Target, serine hydroxymethyltransferase from Bacillales: MSSPLRYQFIHDERLGIRLPVLHLEWEDYSTVERADMLLEWEEIRASIPDQIHRVEKVIVEKTNQMSEEENFVRSCELNSEIHELASVINDLNIWFRVQQDHDTKIHQ

Starting antibody Fv, with each chain numbered sequentially: VH: QVQLVQSGAEVKKPGSSVKVSCKASGYTFTLSVISWVRQAPGQGLEWIGGIIPILDTTNYNAKFQGRVTITVDKSTTTAYMELSSLRSEDTAVYFCARGSLFGLISGMSVWGQGTTVTVSS VL: DIQMTQSPSSLSASVGDRVTITCKASQSINPFLAWYQQKPGKAPKFLIYAGVRWNSGVPDRFSGSGSGTDFTLTISSLQPEDFATYFCQQNYGSPPTFGQGTKLEIK

Backbone model:
Amino acid sequence: MSSPLRYQFIHDERLGIRLPVLHLEWEDYSTVERADMLLEWEEIRASIPDQIHRVEKVIVEKTNQMSEEENFVRSCELNSEIHELASVINDLNIWFRVQQDHDTKIHQ
Amino acid sequence: QVQLVQSGAEVKKPGSSVKVSCKASGYTFTLSVISWVRQAPGQGLEWIGGIIPILDTTNYNAKFQGRVTITVDKSTTTAYMELSSLRSEDTAVYFCARGSLFGLISGMSVWGQGTTVTVSS
Amino acid sequence: DIQMTQSPSSLSASVGDRVTITCKASQSINPFLAWYQQKPGKAPKFLIYAGVRWNSGVPDRFSGSGSGTDFTLTISSLQPEDFATYFCQQNYGSPPTFGQGTKLEIK
């Protein structure tokens, strides 16, 4: 690679959003680079509530299927899928709380 | 120039507890994920747990749930890992490691020097 | 937990050789895989994440590739300082998990 890639945003299929991937320490980015990354992240973060809503709808659909399911193995599979989707919502909530608050400990 | 400096080696008896410190400097502690990873002699790496200091959110490997507590003192930029009910198989080098919060899906870019904990009678 | 399996467990090679180490995940982790180098008595050194070299202190002879479940670390021309143990790690699912390691020895 003739120039190293400094950062990227990569689609996370499990969460359904793009996530930042850094190839330097945060402290090694320029002010312009940090601003660009934070702006792009805010656009993605703003979409997280809608993504949570979409996952919640899938959970409701699978819950309804499970309540009508007579096959025990398939009911257990649906229950496992619901638990995985709940973990997706938990992770999306964690990412949503990652604010534009930046690299200064004074805010601590 | 992020650095992690850990407390010194410990020799412990079975059933006791150990608390290892990890002082972070040079900085952005609030944009960090601090993880604890151990390595038994001649063995691979095992994640114990981690903390996102800005969110005060901890996550533990289920293997250690109930025996481990990870905390942070933001005023001193120091993380702590306490492991209780020690057994001989807990003998290992314990590392703290830092990743950027935006690199939560990235690797652990800075590591402490390690703290050897020996559990013997 | 997502299991990470490295191949081979150990490898003998000579200075100047091209070396390939593989890592397989028990489920898709997209390209979100880290590689580390560890020398005896030292902490791991971060090399690569998501196929891209870490920008601090990692020579360009190291490269990573793969996505989904199958990943490869390549050292294009082995140097004496490259004899170490190499670990892959996923940080995609919880808990983060490591491969068992690949020990690279001088032939």
């Amino acid at each position: 690679m003739s120039s190293p890639l400094r950062y990227q945003f990569i689609h996370d299929e499990r969460l359904g959003i793009r996530l930042p991937v850094l190839h330097l320490e945060w402290e090694d980015y320029s002010t312009v680079e940090r601003a660009d990354m934070l702006l792009e992240w805010e656009e993605i973060r703003a979409s997280i509530p809608d993504q949570i809503h979409r996952v919640e709808k899938v959970i409701v659909e699978k819950t309804n299927q499970m309540s009508e399911e007579e096959n025990f193995v398939r009911s257990c599979e649906l229950n496992s899928e619901i638990h995985e989707l709940a973990s997706v919502i938990n992770d999306l909530n964690i990412w949503f709380r990652v604010q534009q608050d930046h690299d200064t400990k004074i805010h601590q | 120039q992020v650095q992690l400096v850990q407390s010194g080696a410990e020799v412990k008896k079975p059933g006791s507890s150990v608390k290892v410190s990890c002082k972070a400097s040079g900085y952005t502690f609030t944009l960090s994920v601090i993880s604890w990873v151990r390595q038994a002699p001649g063995q691979g790496l095992e994640w114990i747990g981690g903390i996102i200091p800005i969110l005060d959110t901890t996550n533990y490997n289920a293997k250690f749930q109930g025996r481990v507590t990870i905390t942070v003192d933001k005023s001193t930029t120091t993380a702590y890992m306490e492991l209780s009910s020690l057994r001989s198989e807990d003998t290992a080098v314990y590392f703290c490691a830092r990743g950027s919060l935006f690199g939560l899906i990235s690797g652990m870019s800075v590591w402490g020097q390690g703290t050897t904990v020996t559990v013997s009678s | 937990d997502i299991q990470m399996t490295q191949s081979p467990s150990s490898l003998s090679a000579s200075v100047g050789d091209r070396v390939t180490i593989t890592c397989k995940a028990s489920q898709s982790i997209n390209p979100f895989l880290a590689w580390y180098q560890q020398k005896p008595g030292k902490a791991p050194k971060f090399l690569i994440y998501a196929g891209v070299r870490w920008n601090s202190g990692v020579p360009d002879r190291f490269s990573g590739s793969g996505s989904g479940t199958d990943f490869t670390l390549t050292i294009s021309s082995l140097q004496p300082e490259d004899f170490a143990t190499y670990f892959c790690q996923q940080n995609y699912g919880s808990p983060p998990t490591f491969g068992q390691g690949t020990k690279l020895e001088i032939k």

All structures and binding effects described here were computed, not measured.

The first mutant combined heavy F102Y and S109K, both in CDR-H3. Heavy Phe102 had sat against target Pro20, Leu22, Trp26, Leu38 and Trp41, and heavy Ser109 had hydrogen-bonded to target Glu25. Carrying both mutations, the antibody was predicted to bind far worse than the starting design, which remained the incumbent. No reliable pose emerged. A hydroxyl may have been costly in that hydrophobic pocket, or lysine too long for the serine's place, but the effects could not be separated.

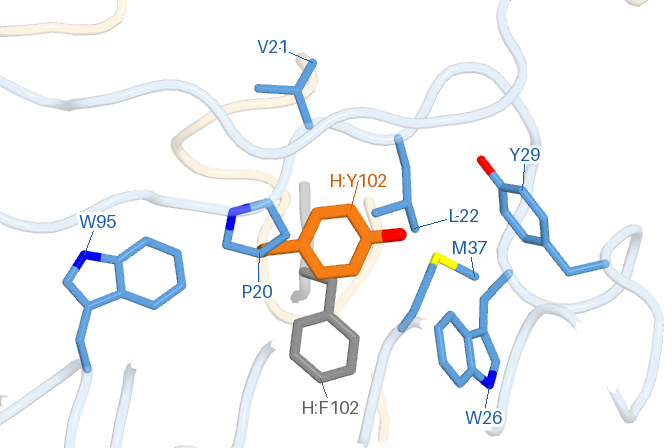
Heavy F102Y laid onto the earlier pose, with the old side chain gray, the new one orange, and target Pro20, Val21, Leu22, Trp26, Tyr29, Met37 and Trp95 blue. Each close-up shows one of several predicted models, with close polar atoms joined by dashes; a bond that most other predictions lack is treated as absent in the text.

Light V52A shortened a CDR-L2 valine that had rested on target Leu5 and His23. The predicted effect on binding was a probable impairment. The mutant could not be placed with confidence, but losing two methyl groups plausibly removed useful packing against those residues.

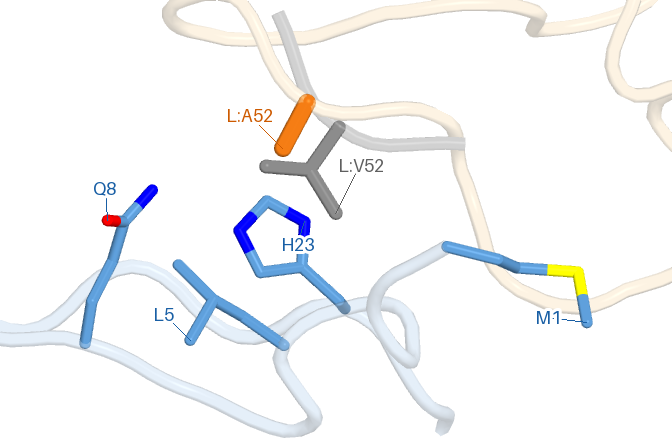
Light V52A with target Met1, Leu5, Gln8 and His23.

Light Y92T replaced a CDR-L3 tyrosine that had hydrogen-bonded to target Asp12 and lain against both Asp12 and Arg14. Following this mutation, the antibody was expected to bind much more weakly. Its position on the target was uncertain. Threonine kept a hydroxyl, but probably lacked the reach and flat surface that the ring had offered.

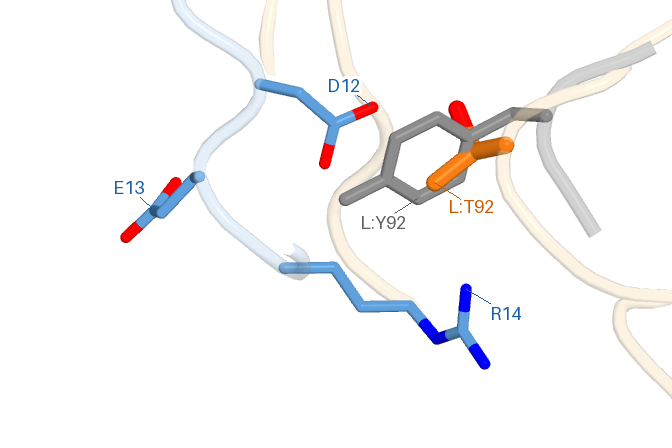
Light Y92T with target Asp12, Glu13 and Arg14.

Heavy V110W enlarged a CDR-H3 residue that had only grazed target Glu25. With tryptophan there, the antibody was predicted to bind far worse than the incumbent. There was no dependable model of the complex. The indole may have crowded the base of the loop, beside the hydrogen bond from heavy Ser109.

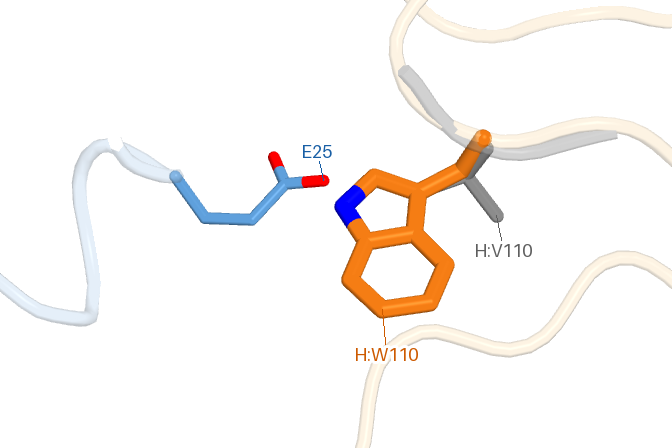
Heavy V110W laid onto the earlier pose, with target Glu25.

Heavy T30L changed a CDR-H1 threonine that had made no lasting contact with the target. The computed result was a probable impairment, and a large one. The pose was unresolved, and the contacts did not explain the loss, although an effect on the loop's own shape was possible.

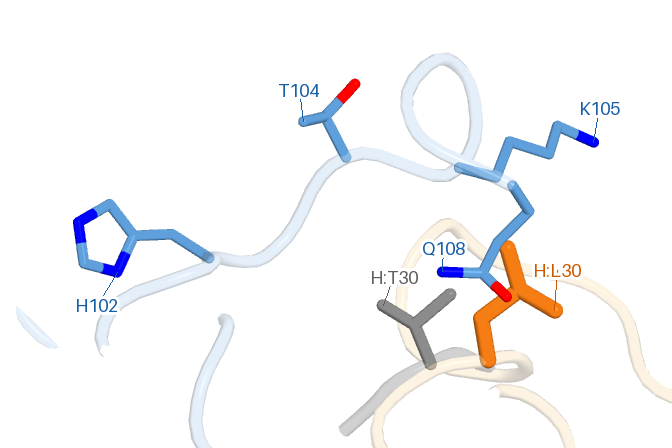
Heavy T30L laid onto the earlier pose, with target His102, Thr104, Lys105 and Gln108.

Heavy S109R altered only the CDR-H3 serine that had hydrogen-bonded to target Glu25. After the change, predicted binding was weaker, and no clear arrangement of the complex was found. Arginine can pair with glutamate in principle, but this site seemed to suit a short hydrogen-bonding group better than a long charged one.

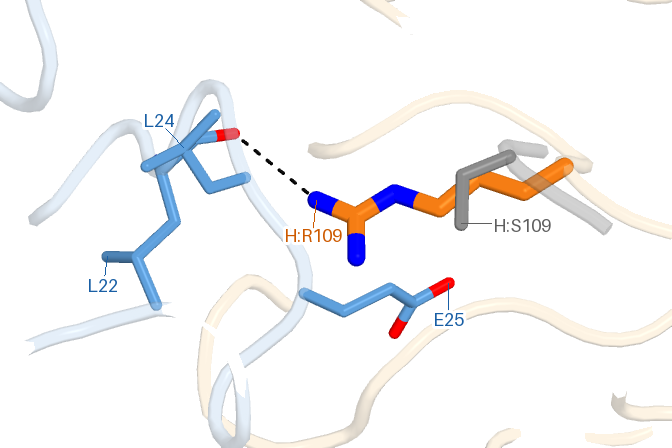
Heavy S109R with target Leu22, Leu24 and Glu25.

Heavy L104W replaced a CDR-H3 leucine that had leaned on target Trp95. Carrying it, the antibody was predicted to bind about like the incumbent, and the mutation was not kept. The tryptophan reached target Pro20, Leu22, Leu38 and Trp41 as well as Trp95, and the pose shifted. Heavy Ile54 gained target Lys105, heavy Leu55 moved from target Arg97 to Asp101, and heavy Phe102 lost target Pro20 and Leu22. The two aromatic side chains apparently competed for one hydrophobic patch, so that gains and losses roughly cancelled.

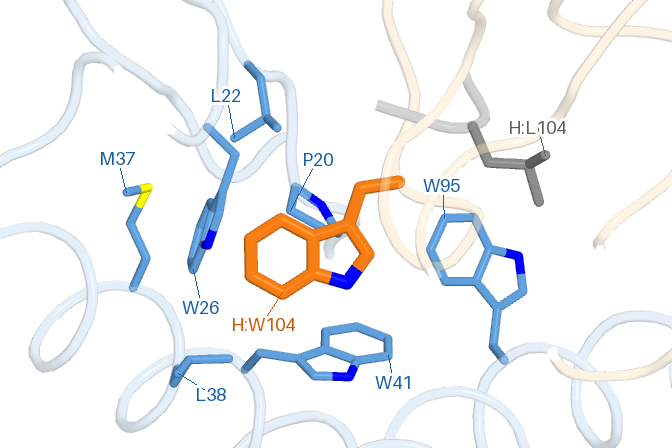
Heavy L104W with target Pro20, Leu22, Trp26, Met37, Leu38, Trp41 and Trp95.

Heavy S100V changed a CDR-H3 serine that had lightly brushed target Leu22 and Trp26. The prediction was a probable impairment. No trustworthy pose was available to inspect. Although the neighbouring target residues were hydrophobic, a branched side chain may have fitted the loop poorly, or the serine hydroxyl may have helped hold its shape.

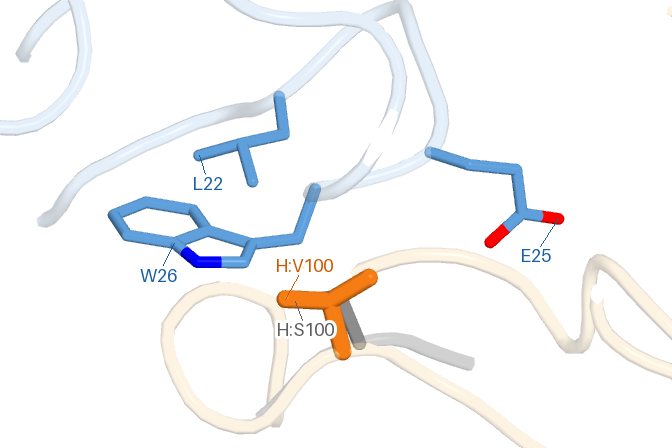
Heavy S100V with target Leu22, Glu25 and Trp26.

Heavy G103M and V110H were made together in CDR-H3, where the glycine had been in marginal contact with target Leu22 and the valine with target Glu25. Following these mutations, the antibody was expected to bind more weakly. Its placement was uncertain. Lost glycine flexibility or added bulk at either site could have disturbed the loop, and this mutant did not distinguish between them.

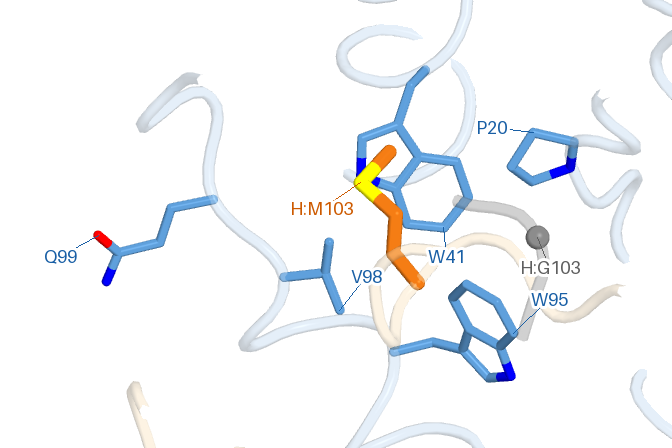
Heavy G103M laid onto the earlier pose, with target Pro20, Trp41, Trp95, Val98 and Gln99.

Heavy Y27E put an acid in place of a CDR-H1 tyrosine that had just reached target Glu27. With this mutation, the antibody was predicted to bind far worse than the incumbent, and it had no well-defined pose. Repulsion from target Glu27 was one plausible cause. Another was the loss of an aromatic ring that often supports this loop in antibodies.

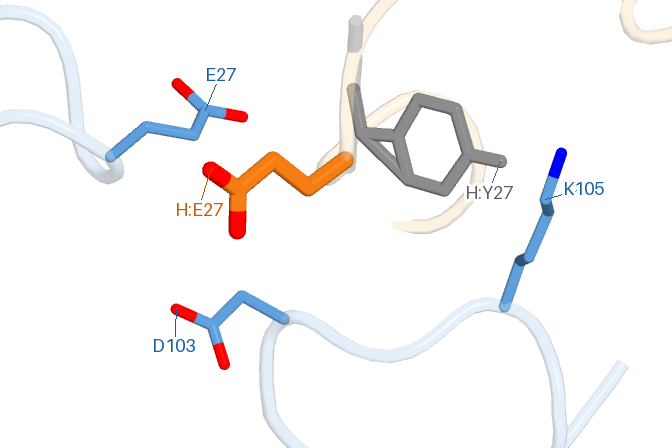
Heavy Y27E laid onto the earlier pose, with target Glu27, Asp103 and Lys105.

Heavy L104F and S109D changed two CDR-H3 contacts at once, the leucine against target Trp95 and the serine bonded to target Glu25. For the pair, the computed outcome was a probable large impairment. The new contacts could not be established. Aspartate beside target Glu25 was the likelier problem, given the like charges and the earlier tolerance of tryptophan at heavy position 104, but neither mutation was tested alone.

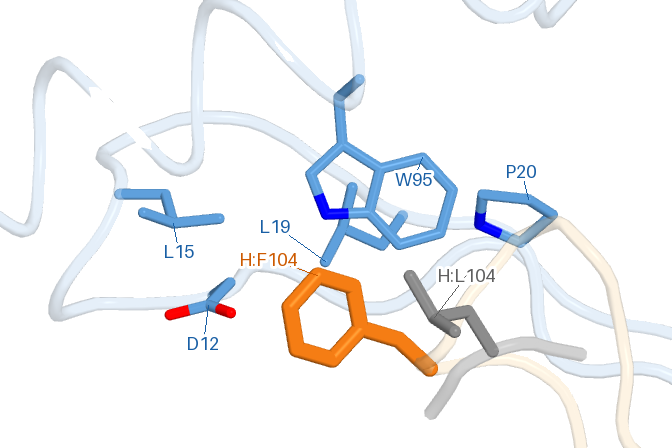
Heavy L104F laid onto the earlier pose, with target Asp12, Leu15, Leu19, Pro20 and Trp95.

Light F32Y in CDR-L1 was paired with light S94R in CDR-L3. The phenylalanine had touched target Ile10 and Val21, while the serine had no consistent partner. Following both mutations, the antibody was predicted to bind more strongly, and this mutant became the incumbent. Light Tyr32 now lay against target Asp12 and hydrogen-bonded to it, while light Tyr92 gave up those same interactions. Light Arg94 made no persistent contact. The new hydrogen bond may have helped, as may extra positive charge near an acidic target, but neither mutation could be credited separately.

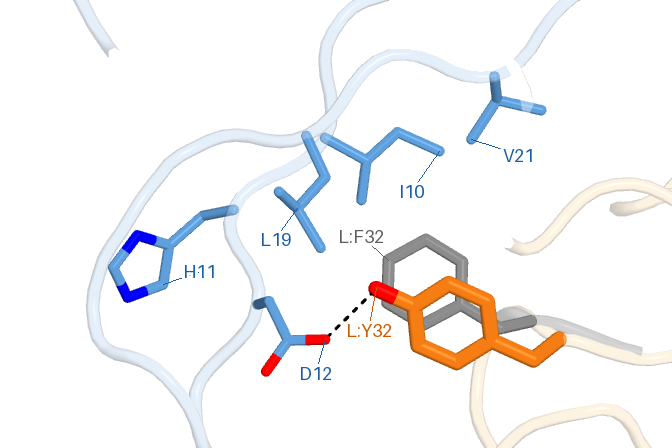
Light F32Y with target Ile10, His11, Asp12, Leu19 and Val21.

Light Y92W enlarged the CDR-L3 ring, which in the new incumbent had rested on target Arg14. Carrying tryptophan, the antibody was expected to bind much like the incumbent, so tyrosine stayed. The indole also lay against target Arg14. Taken with the threonine mutant, this suggested that an aromatic face mattered here and that a larger one added little.

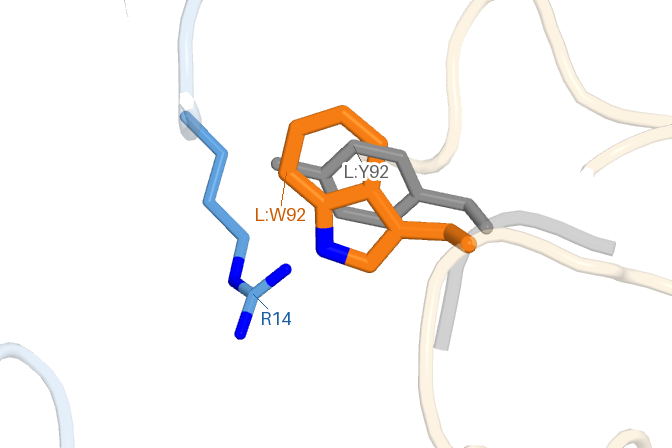
Light Y92W with target Arg14.

Heavy V110H was tried alone, at the CDR-H3 valine that had skimmed target Glu25. The modelled effect on binding was a probable impairment. Histidine both packed against target Glu25 and hydrogen-bonded to it, so the contacts alone did not explain the result. As with tryptophan here, the cost of fitting a ring into a compact valine's place may have outweighed any gain.

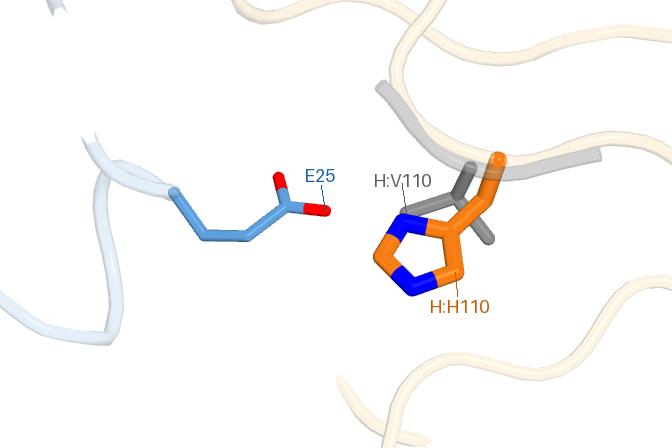
Heavy V110H with target Glu25.

Heavy I105R introduced a charge at a CDR-H3 position that had nestled against target Leu19 and Trp95. After this mutation, predicted binding was stronger, and the mutant became the incumbent. Heavy Arg105 formed a salt bridge with target Asp12, and heavy Ser106 gained a hydrogen bond to the backbone of target Leu22. These polar interactions apparently outweighed the cost of bringing the arginine near the positive charge of target Arg14.

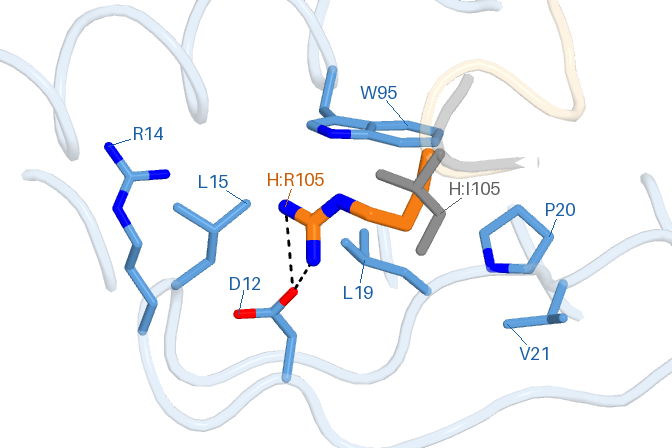
Heavy I105R with target Asp12, Arg14, Leu15, Leu19, Pro20, Val21 and Trp95.

Light Y32F restored the original CDR-L1 residue. In the incumbent, the tyrosine had still touched target Asp12 but no longer hydrogen-bonded to it. Carrying the reversion, the antibody was predicted to bind better than the incumbent and replaced it. Light Phe32 contacted target Ile10 as well as Asp12, although heavy Phe102 lost a contact with target Phe9. With heavy Arg105 now pairing with target Asp12, the hydroxyl had perhaps become a polar group without a partner, costly to remove from water.

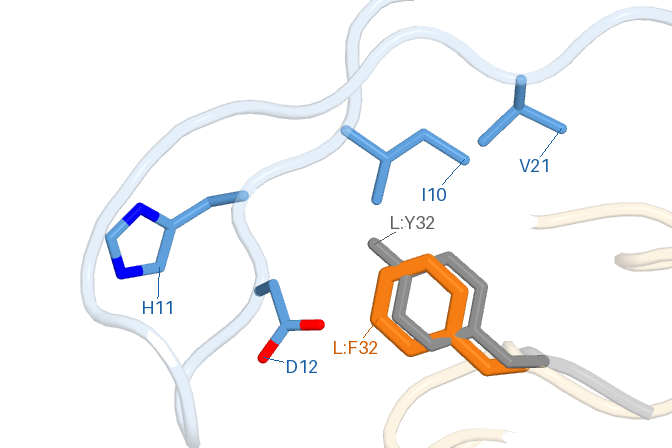
Light Y32F with target Ile10, His11, Asp12 and Val21.

Light R53P replaced a CDR-L2 arginine that had made only glancing contact with target His23. The prediction was a probable wash, and the arginine was retained. Proline had no stable contact with the target, while elsewhere heavy Tyr27 settled against target Glu27. The arginine had presumably contributed little, and the loop seemed to tolerate a stiffer backbone.

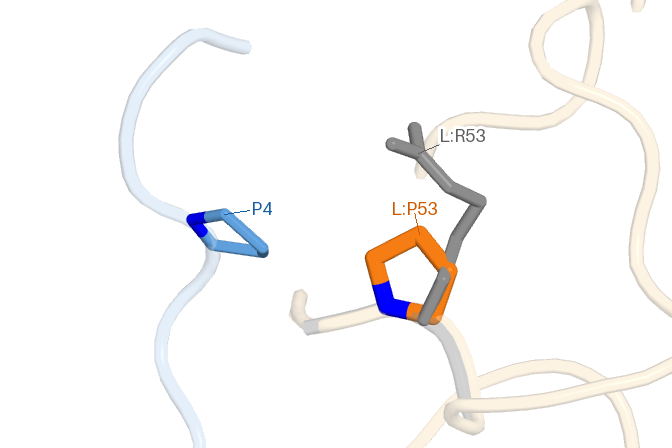
Light R53P with target Pro4.

Heavy S100L put a larger hydrophobic residue at the CDR-H3 serine on the fringe of target Leu22 and Trp26. Following it, the antibody was expected to bind more weakly. The leucine did pack against target Leu22. Since valine had also been unfavourable, the position probably depended on serine's small size or hydroxyl more than on extra packing.

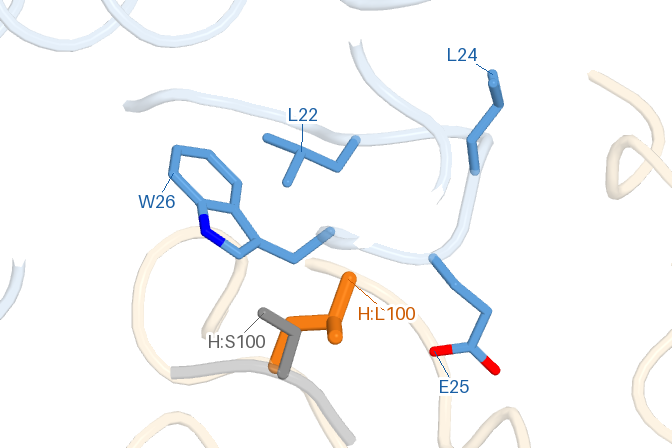
Heavy S100L with target Leu22, Leu24, Glu25 and Trp26.

The best design overall carried heavy I105R and light S94R, with light Phe32 restored, and was predicted to bind far better than the start: VH: QVQLVQSGAEVKKPGSSVKVSCKASGYTFTLSVISWVRQAPGQGLEWIGGIIPILDTTNYNAKFQGRVTITVDKSTTTAYMELSSLRSEDTAVYFCARGSLFGLRSGMSVWGQGTTVTVSS VL: DIQMTQSPSSLSASVGDRVTITCKASQSINPFLAWYQQKPGKAPKFLIYAGVRWNSGVPDRFSGSGSGTDFTLTISSLQPEDFATYFCQQNYGRPPTFGQGTKLEIK

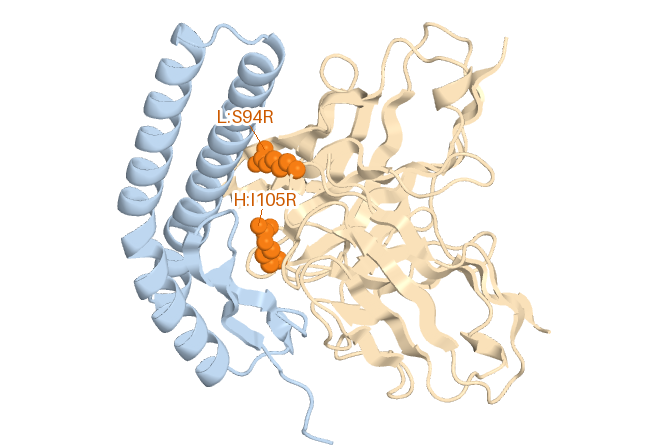
The final complex, with the target pale blue, the antibody pale orange and the side chains that differ from the start as orange spheres.

In this confidently modelled complex, the predictions favoured a hydrophobic CDR-H3 centre. Heavy Phe102 lay against target Leu22, Trp26, Leu38 and Val98, flanked by heavy Leu101 on target Val98 and heavy Leu104 on target Trp95. On the light chain they favoured phenylalanine at position 32 against target Ile10 and Asp12, valine over alanine at 52 beside target His23, and an aromatic ring at 92 against target Arg14. Light Trp54 and Asn55 held target His23 to Glu25, and CDR-H2 met target Ile94, Arg97 and Asp101, though those antibody residues were never varied.

Around that centre, the favoured design met the target's acids with well-placed arginines and short hydroxyls. Heavy Arg105 paired with target Asp12 while lying along target Leu19, Val21 and Trp95. Heavy Arg98 bridged target Glu25 and Glu27, which also took hydrogen bonds from heavy Ser109 and Thr28, respectively. Light Arg94 paired with target Asp91 in the final complex despite nearby target Arg14, but its own contribution was never isolated.

The predictions argued against larger side chains at heavy Ser100, Ser109 and Val110, against leucine at heavy Thr30, and against trimming light Val52 or Tyr92. Less certainly, they disfavoured acids facing target Glu25 or Glu27. An added contact was not enough by itself to improve predicted binding, and the small residues of CDR-H3 were best left small.